# Designing a minibinder against AlkB

The target is the putative alpha-ketoglutarate-dependent dioxygenase AlkB from Pseudomonadota.

Target sequence: MNKTALVPKLKKFTINRSISDEIFNYCFNEIDWEQGEIKLYGKIHKIPRLQAWYANDGLTYTYSNKKLYPKKWTKRLIQFKNEIENITNSKFNSMLANLYRDGNDSMGFHSDDEEELGSKPIIASISLGENRPLIFKHKKEDITHRIEQNHGDIILMTGNTQQEWKHGINKSKKITLPRINLTFRTIITR

Starting binder: MADETPEELARYERRLRRNLDWLRRAKRRAAELGLPPAEREALLARLRSAMGPYADEEEFRAVERE

The predicted pose of the binder on its target:
Amino acid sequence: MNKTALVPKLKKFTINRSISDEIFNYCFNEIDWEQGEIKLYGKIHKIPRLQAWYANDGLTYTYSNKKLYPKKWTKRLIQFKNEIENITNSKFNSMLANLYRDGNDSMGFHSDDEEELGSKPIIASISLGENRPLIFKHKKEDITHRIEQNHGDIILMTGNTQQEWKHGINKSKKITLPRINLTFRTIITR
Amino acid sequence: MADETPEELARYERRLRRNLDWLRRAKRRAAELGLPPAEREALLARLRSAMGPYADEEEFRAVERE
């Protein structure tokens, strides 16, 4: 097998700077950020970042073995969702917002492979604020890719990415400024 | 602010308290990293600027003096 040909299927786009600055300031100030908890191996751990989940009425989402209930979309967040849908030629019905306050906040390696998302989900991930590399680790091969996530970058994950790769964000001793990630997904209803 | 609803006042207070906690976190982080005073001041000023609608100058200065 040619291991150098194994890459996650990503499409990249960029939001212009003025929109990126505006949406960062909006989300930073207007989202009711909460620190959630997860249960791992019988112990309760604080999620090392702040979160808020928005979705169409009636949807739920099990993320990291925790069931999330939707906050109501604001006018600006619906407008932003529409902007992302136009850029990526996609449709979404939910958004998980993550706030990494500084380098002590992180995201453990995981895949977005919950049943509610289907077998080949299309997922748009928007990075705002401080750059934090997104690390992809192949599930079977010893292969790692690092993707820079600059302010305003959009990464559209497609194909078998969630089946073949885990992704995460490592802690950093150098980073002192916040990053906001907005991840749009389609929750499949029966 | 005198004409705000109780819900709007509660939301403002919640976000102000959140922002003060974030400033305390940033102070601890700057100390952990050994940032020079100028870099520490710039970090706190940048965070304070991002908190514009939900800011109280006296409370922010009190946190900075802690």
């Amino acid at each position: 097998m040619n291991k150098t040909a194994l890459v996650p299927k990503l499409k990249k786009f960029t939001i212009n700077r003025s929109i990126s600055d505006e949406i960062f300031n909006y989300c930073f100030n207007e989202i009711d950020w909460e620190q959630g908890e997860i249960k791992l191996y019988g112990k309760i751990h604080k999620i090392p970042r702040l979160q808020a989940w928005y979705a169409n009425d009636g949807l739920t989402y099990t993320y990291s073995n925790k069931k999330l209930y939707p906050k109501k979309w604001t006018k600006r967040l619906i407008q932003f969702k529409n902007e992302i849908e136009n850029i990526t030629n996609s449709k979404f019905n939910s958004m998980l917002a993550n706030l990494y306050r500084d380098g002590n906040d992180s995201m453990g390696f995981h895949s977005d492979d919950e049943e509610e998302l289907g077998s080949k989900p299309i997922i748009a991930s928007i990075s705002l604020g401080e750059n934090r590399p997104l690390i992809f680790k192949h599930k079977k091969e010893d292969i790692t890719h690092r993707i820079e996530q600059n302010h305003g970058d959009i990464i559209l994950m497609t194909g078998n990415t969630q089946q073949e790769w885990k992704h995460g964000i490592n802690k950093s001793k150098k980073i002192t400024l916040p990053r906001i990630n907005l991840t749009f997904r389609t929750i499949i209803t029966r | 602010m005198a004409d705000e609803t109780p819900e709007e006042l509660a939301r403002y207070e919640r976000r102000l308290r959140r922002n003060l906690d974030w400033l305390r976190r940033a102070k601890r982080r700057a100390a952990e990293l050994g940032l020079p005073p100028a870099e520490r001041e710039a970090l706190l000023a940048r965070l304070r600027s991002a908190m514009g609608p939900y800011a109280d100058e006296e409370e922010f200065r009190a946190v900075e003096r802690e």

All structures and binding effects here are computed predictions, not laboratory measurements.

## The arginines of helix 1

Problem 1. How do R15K in helix 1 and M51L in helix 2 compare with the reference, the best design so far?

Solution. They probably underperform it by far, so the starting binder remains the reference. Binder R15 forms salt bridges with target E30 and D32 and hydrogen-bonds to the E30 backbone, while binder M51 rests against target F28. The variant cannot be placed reliably, and neither replacement can be singled out.

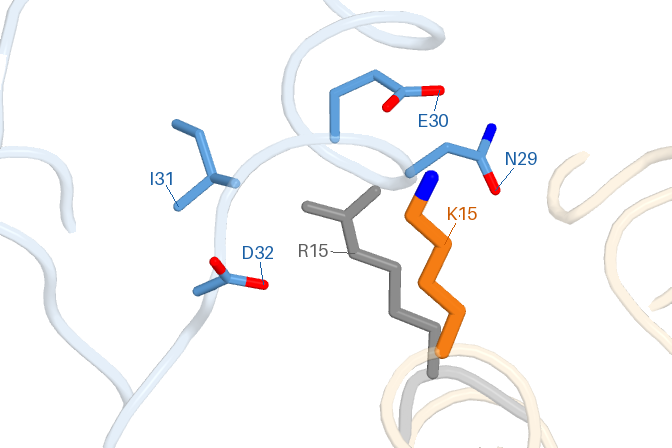
R15K near target E30 and D32, overlaid on the earlier pose, with the old side chain gray, the new one orange and target residues blue. Only one of the repeated predictions is pictured each time, with dashes for its possible hydrogen bonds; some don't hold up in repeat predictions, and the text doesn't count them.

Problem 2. Is R18Y with E32I, both in helix 1, beneficial, detrimental or neutral?

Solution. Strongly detrimental, by prediction. Binder R18 hydrogen-bonds to the backbone of target F28 and I31, whereas binder E32 only grazes target N104. The variant's position is uncertain, but tyrosine may be unable to replace arginine's spread of hydrogen-bond donors.

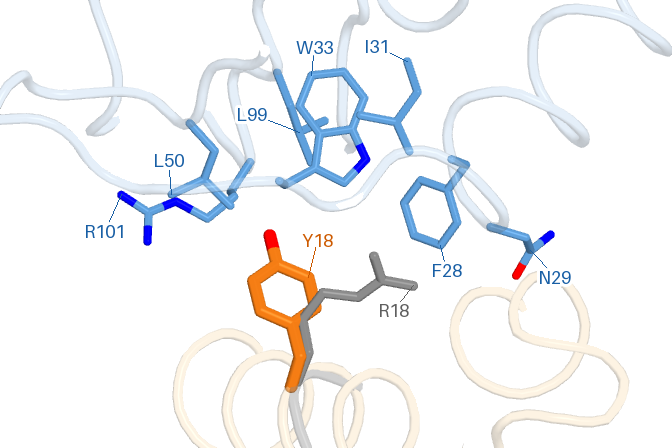
R18Y near target F28 and I31, overlaid on the earlier pose.

Problem 3. Does pairing R18Y with R29G, further along helix 1, hold the target more firmly?

Solution. No, far less firmly in the prediction, with no dependable pose. Binder R29 lies against target D102 and K173 and hydrogen-bonds to N104 and the backbone of S172 and I175. Glycine offers no side chain and tends to loosen helices, though R18Y could also be responsible.

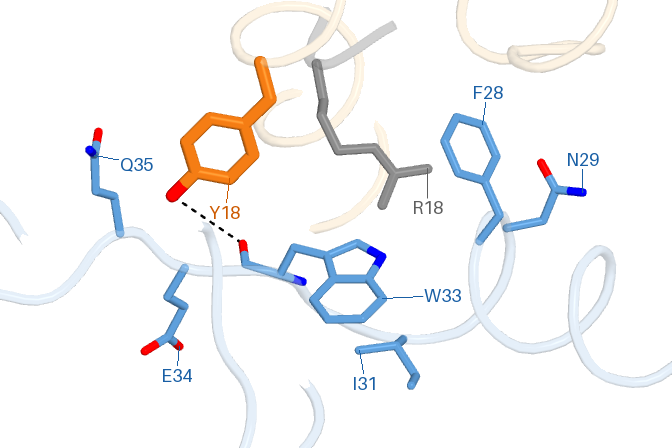
R18Y near target F28 and I31.

Problem 4. What consequence does R29I have when combined with L43K in helix 2?

Solution. Predicted binding becomes weaker, and the placement is unclear. Isoleucine cannot make R29's side-chain hydrogen bonds, while lysine puts a charge where binder L43 meets target T176 and L177. This step cannot separate the effects.

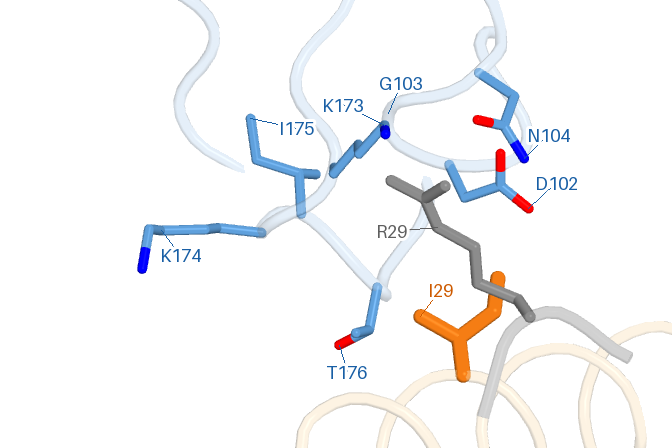
R29I near target D102, N104 and K173.

Problem 5. How does R15K fare alongside M51Y?

Solution. It probably underperforms the reference, again without a trustworthy pose. Lysine keeps the charge facing target E30 and D32 but lacks arginine's hydrogen-bonding geometry. Tyrosine may also fit beside target F28 less easily than flexible methionine.

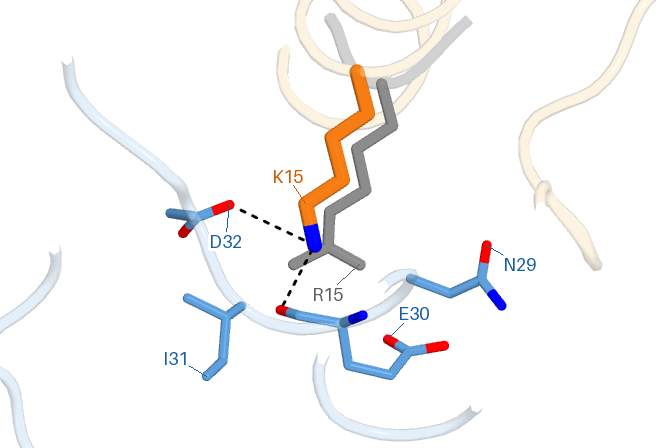
R15K near target E30 and D32.

Problem 6. Which label suits R15F alone: beneficial, detrimental or neutral?

Solution. Predicted to be strongly detrimental. No convincing complex emerges, and phenylalanine cannot form salt bridges with target E30 and D32. Together with the lysine variants, this suggests a preference for arginine itself.

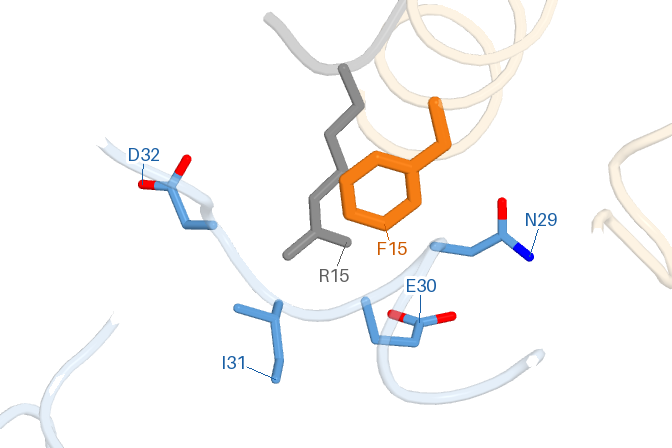
R15F near target E30 and D32.

## The helix ends and flanking contacts

Problem 7. Do L33I, at the end of helix 1, and L35I, in the following loop, tighten the grip?

Solution. No, the modelled grip is less firm. Binder residue 33 brushes target K173 and T176 both before and after, and binder I35 adds only a faint touch on T176. These contacts do not explain the loss.

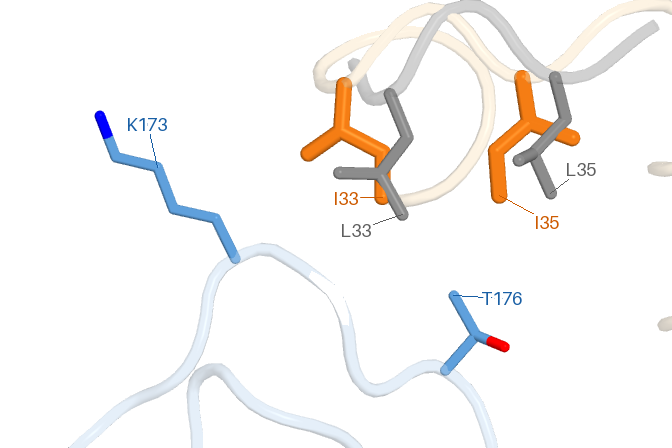
L33I and L35I near target K173 and T176.

Problem 8. What follows from R25H in helix 1 with P53L in the loop after helix 2?

Solution. Computed binding becomes much weaker, and the pose is unresolved. Binder R25 forms salt bridges with target D102 and D105, despite lying against the like-charged R101. Shorter, mostly neutral histidine probably cannot sustain them, although replacing binder P53, which touches target N29, may contribute.

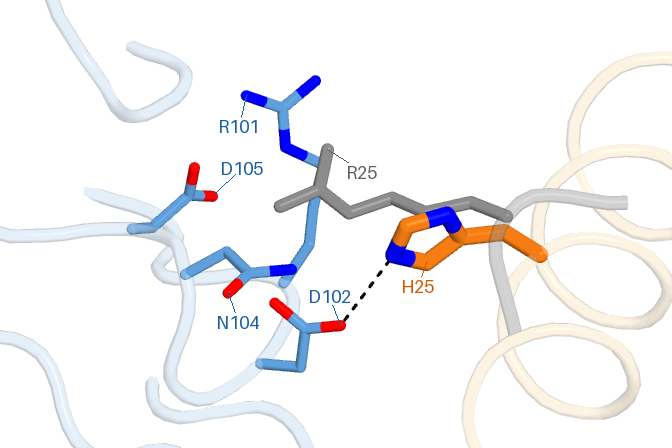
R25H near target R101, D102 and D105.

Problem 9. How does R18Y with L43E compare with the reference?

Solution. It probably falls far short, with no reliable placement. Tyrosine again removes the arginine that bonds to the target backbone, and glutamate brings charge toward nonpolar target L177. Both replacements are suspect, but neither is tested alone.

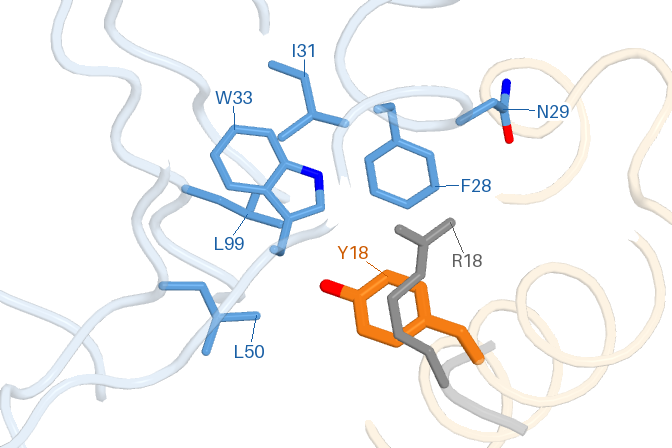
R18Y near target F28, I31 and L50.

Problem 10. Is L33S beneficial, detrimental or neutral?

Solution. Strongly detrimental in the model, which finds no clear pose. Binder L33 only skims target K173 and T176, so lost contact seems insufficient as an explanation. Leucine may support the binder's own helix or core better than small, polar serine.

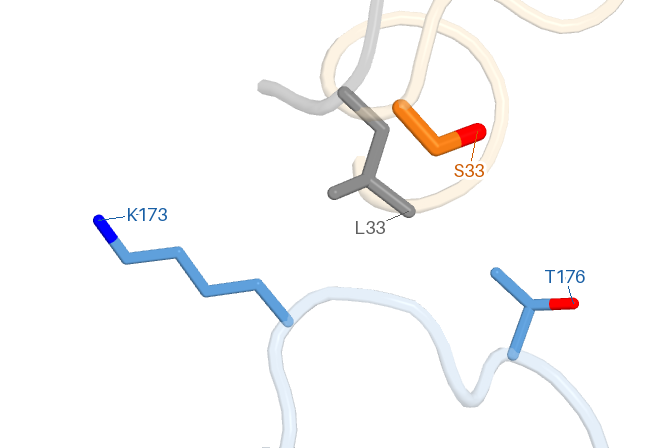
L33S near target K173 and T176.

## The loop after helix 2 and the charged patches

Problem 11. Does P53R leave the target bound more firmly?

Solution. Yes, more firmly by prediction, and this design becomes the reference. Proline's contact with target N29 gives way to a salt bridge between arginine and target E30. That charge pairing plausibly outweighs the accompanying loss of contact between binder M51 and target F28.

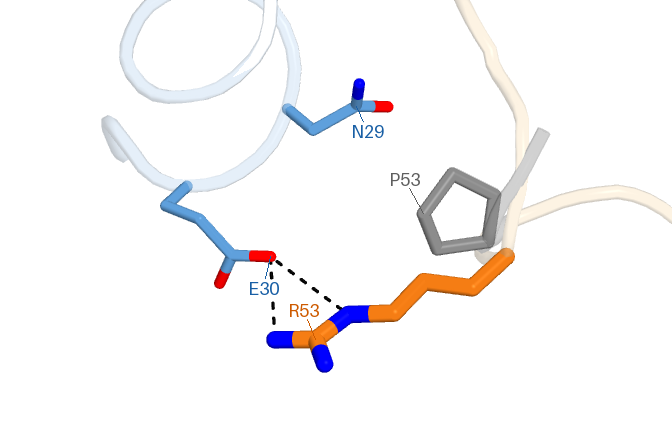
P53R near target N29 and E30.

Problem 12. What do R15V and the loop replacement Y54N do to binding?

Solution. Binding is expected to become much weaker, so the P53R design stays the reference. Valine gives up R15's salt bridges, and asparagine may be too short to copy binder Y54, which leans on target N29 and hydrogen-bonds to E30. The variant's own contacts are uncertain.

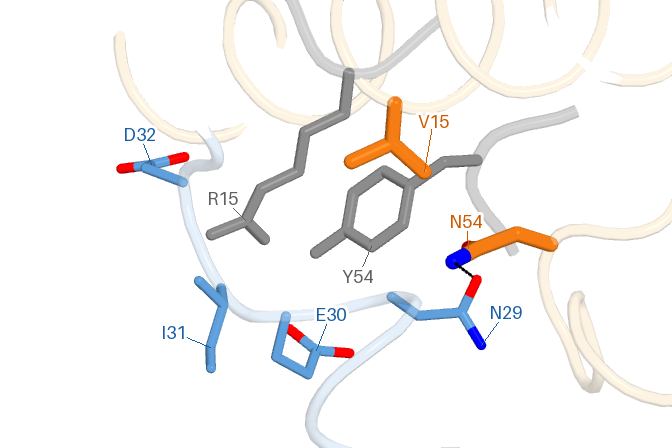
R15V and Y54N, with target N29, E30, I31 and D32.

Problem 13. How does L33E measure up against the reference?

Solution. It probably performs far worse, and cannot be positioned with confidence. Glutamate might seem suited to nearby target K173 and K174, yet isoleucine, serine and glutamate variants all trail leucine. Its particular shape and helix-forming tendency may matter more than charge pairing.

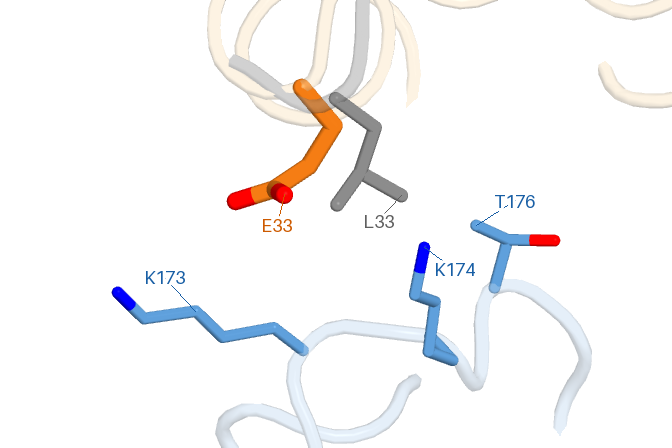
L33E near target K173, K174 and T176.

Problem 14. Is R25N with R46E, in helix 2, beneficial, detrimental or neutral?

Solution. Predicted to be strongly detrimental, with no settled pose. Asparagine removes the positive charge facing target D102 and D105, echoing the histidine variant. Glutamate also shortens and reverses the charge of binder R46, which lies along target L177, so the cause remains ambiguous.

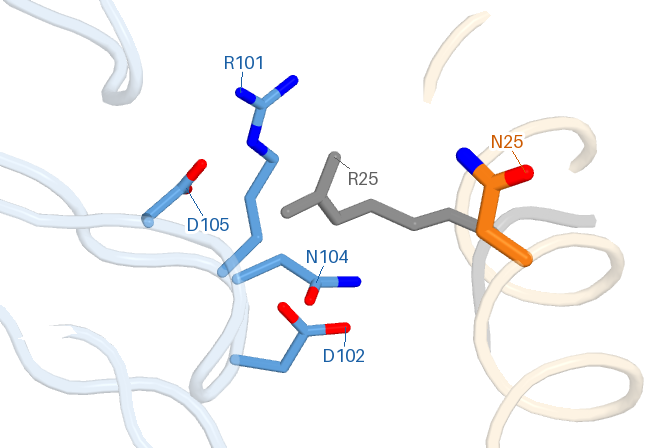
R25N near target R101, D102 and D105.

## The surfaces around target F28 and D102

Problem 15. Do R29H and A50M, in helix 2, hold the target more firmly?

Solution. Yes, the predicted hold is firmer, and both replacements join P53R in the reference. Binder H29 still touches target D102, gains T176, and trades arginine's hydrogen bonds for one to the K173 backbone. Binder M50 keeps alanine's contact with target F28 and backbone bond to N29, and also reaches P178.

Elsewhere, binder W22 shifts from target W33 and L50 toward P178, and binder L43 leaves target L177. Binder M51 regains target F28, and binder R15 bonds to the target N29 backbone. Fuller nonpolar packing may help, but neither replacement earns the credit alone.

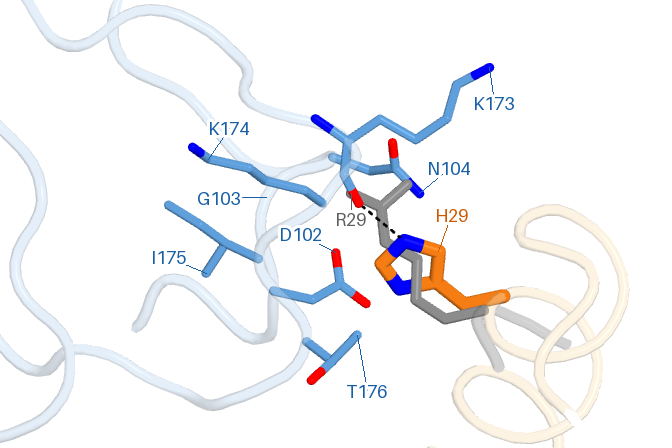
R29H near target D102, K173 and T176.

Problem 16. What consequence do W22I and H29I, both in helix 1, have?

Solution. Predicted binding becomes stronger, and both are carried forward. Binder I22 keeps target F28 and R101 but releases L99 and P178. Binder I29 keeps target D102 and T176 without the hydrogen bond, and binder M51 leaves target F28.

Binder R18 now settles against target F28 and L50, and binder D21 forms a salt bridge with target R101, perhaps using room vacated by tryptophan. The replacements are not isolated, but I29's presence here suggests that L43K or the different surroundings explain step 4.

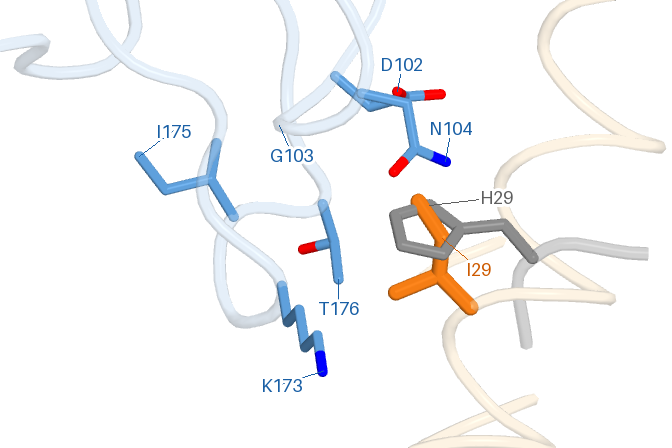
H29I near target D102 and T176.

## What this target wants

The best design carries W22I, R29I, A50M and P53R. It is predicted to far outperform the start, with a confidently modelled interface.

Final binder: MADETPEELARYERRLRRNLDILRRAKRIAAELGLPPAEREALLARLRSMMGRYADEEEFRAVERE

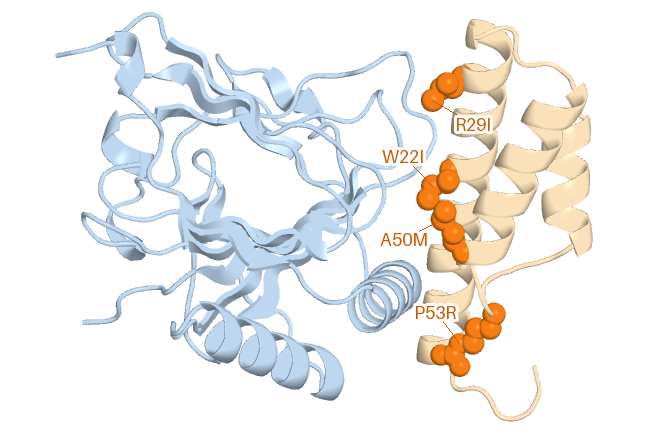
The final complex, with the target pale blue, the binder pale orange and side chains that differ from the start as orange spheres.

The predictions favor arginines facing the target's acidic patches: binder R14, R15 and R53 at target E30 and D32, and binder R25 at target D102 and D105. Binder Y54 adds a hydrogen bond to target E30, and binder D21 pairs with target R101.

Between these patches, they favor nonpolar packing around target F28, supplied by binder I22, M50 and the long side chain of R18, which also bonds to the backbone. Binder I29, L43, R46 and L47 cover target T176 to P178, and position 29 does not appear to need a charge.

They disfavor replacing binder R15 or L33, even though the latter makes only a modest contact, with target K174 in the final model. On evidence from paired replacements only, they also discourage tyrosine at binder position 18, shorter neutral side chains at 25 and charge at 43.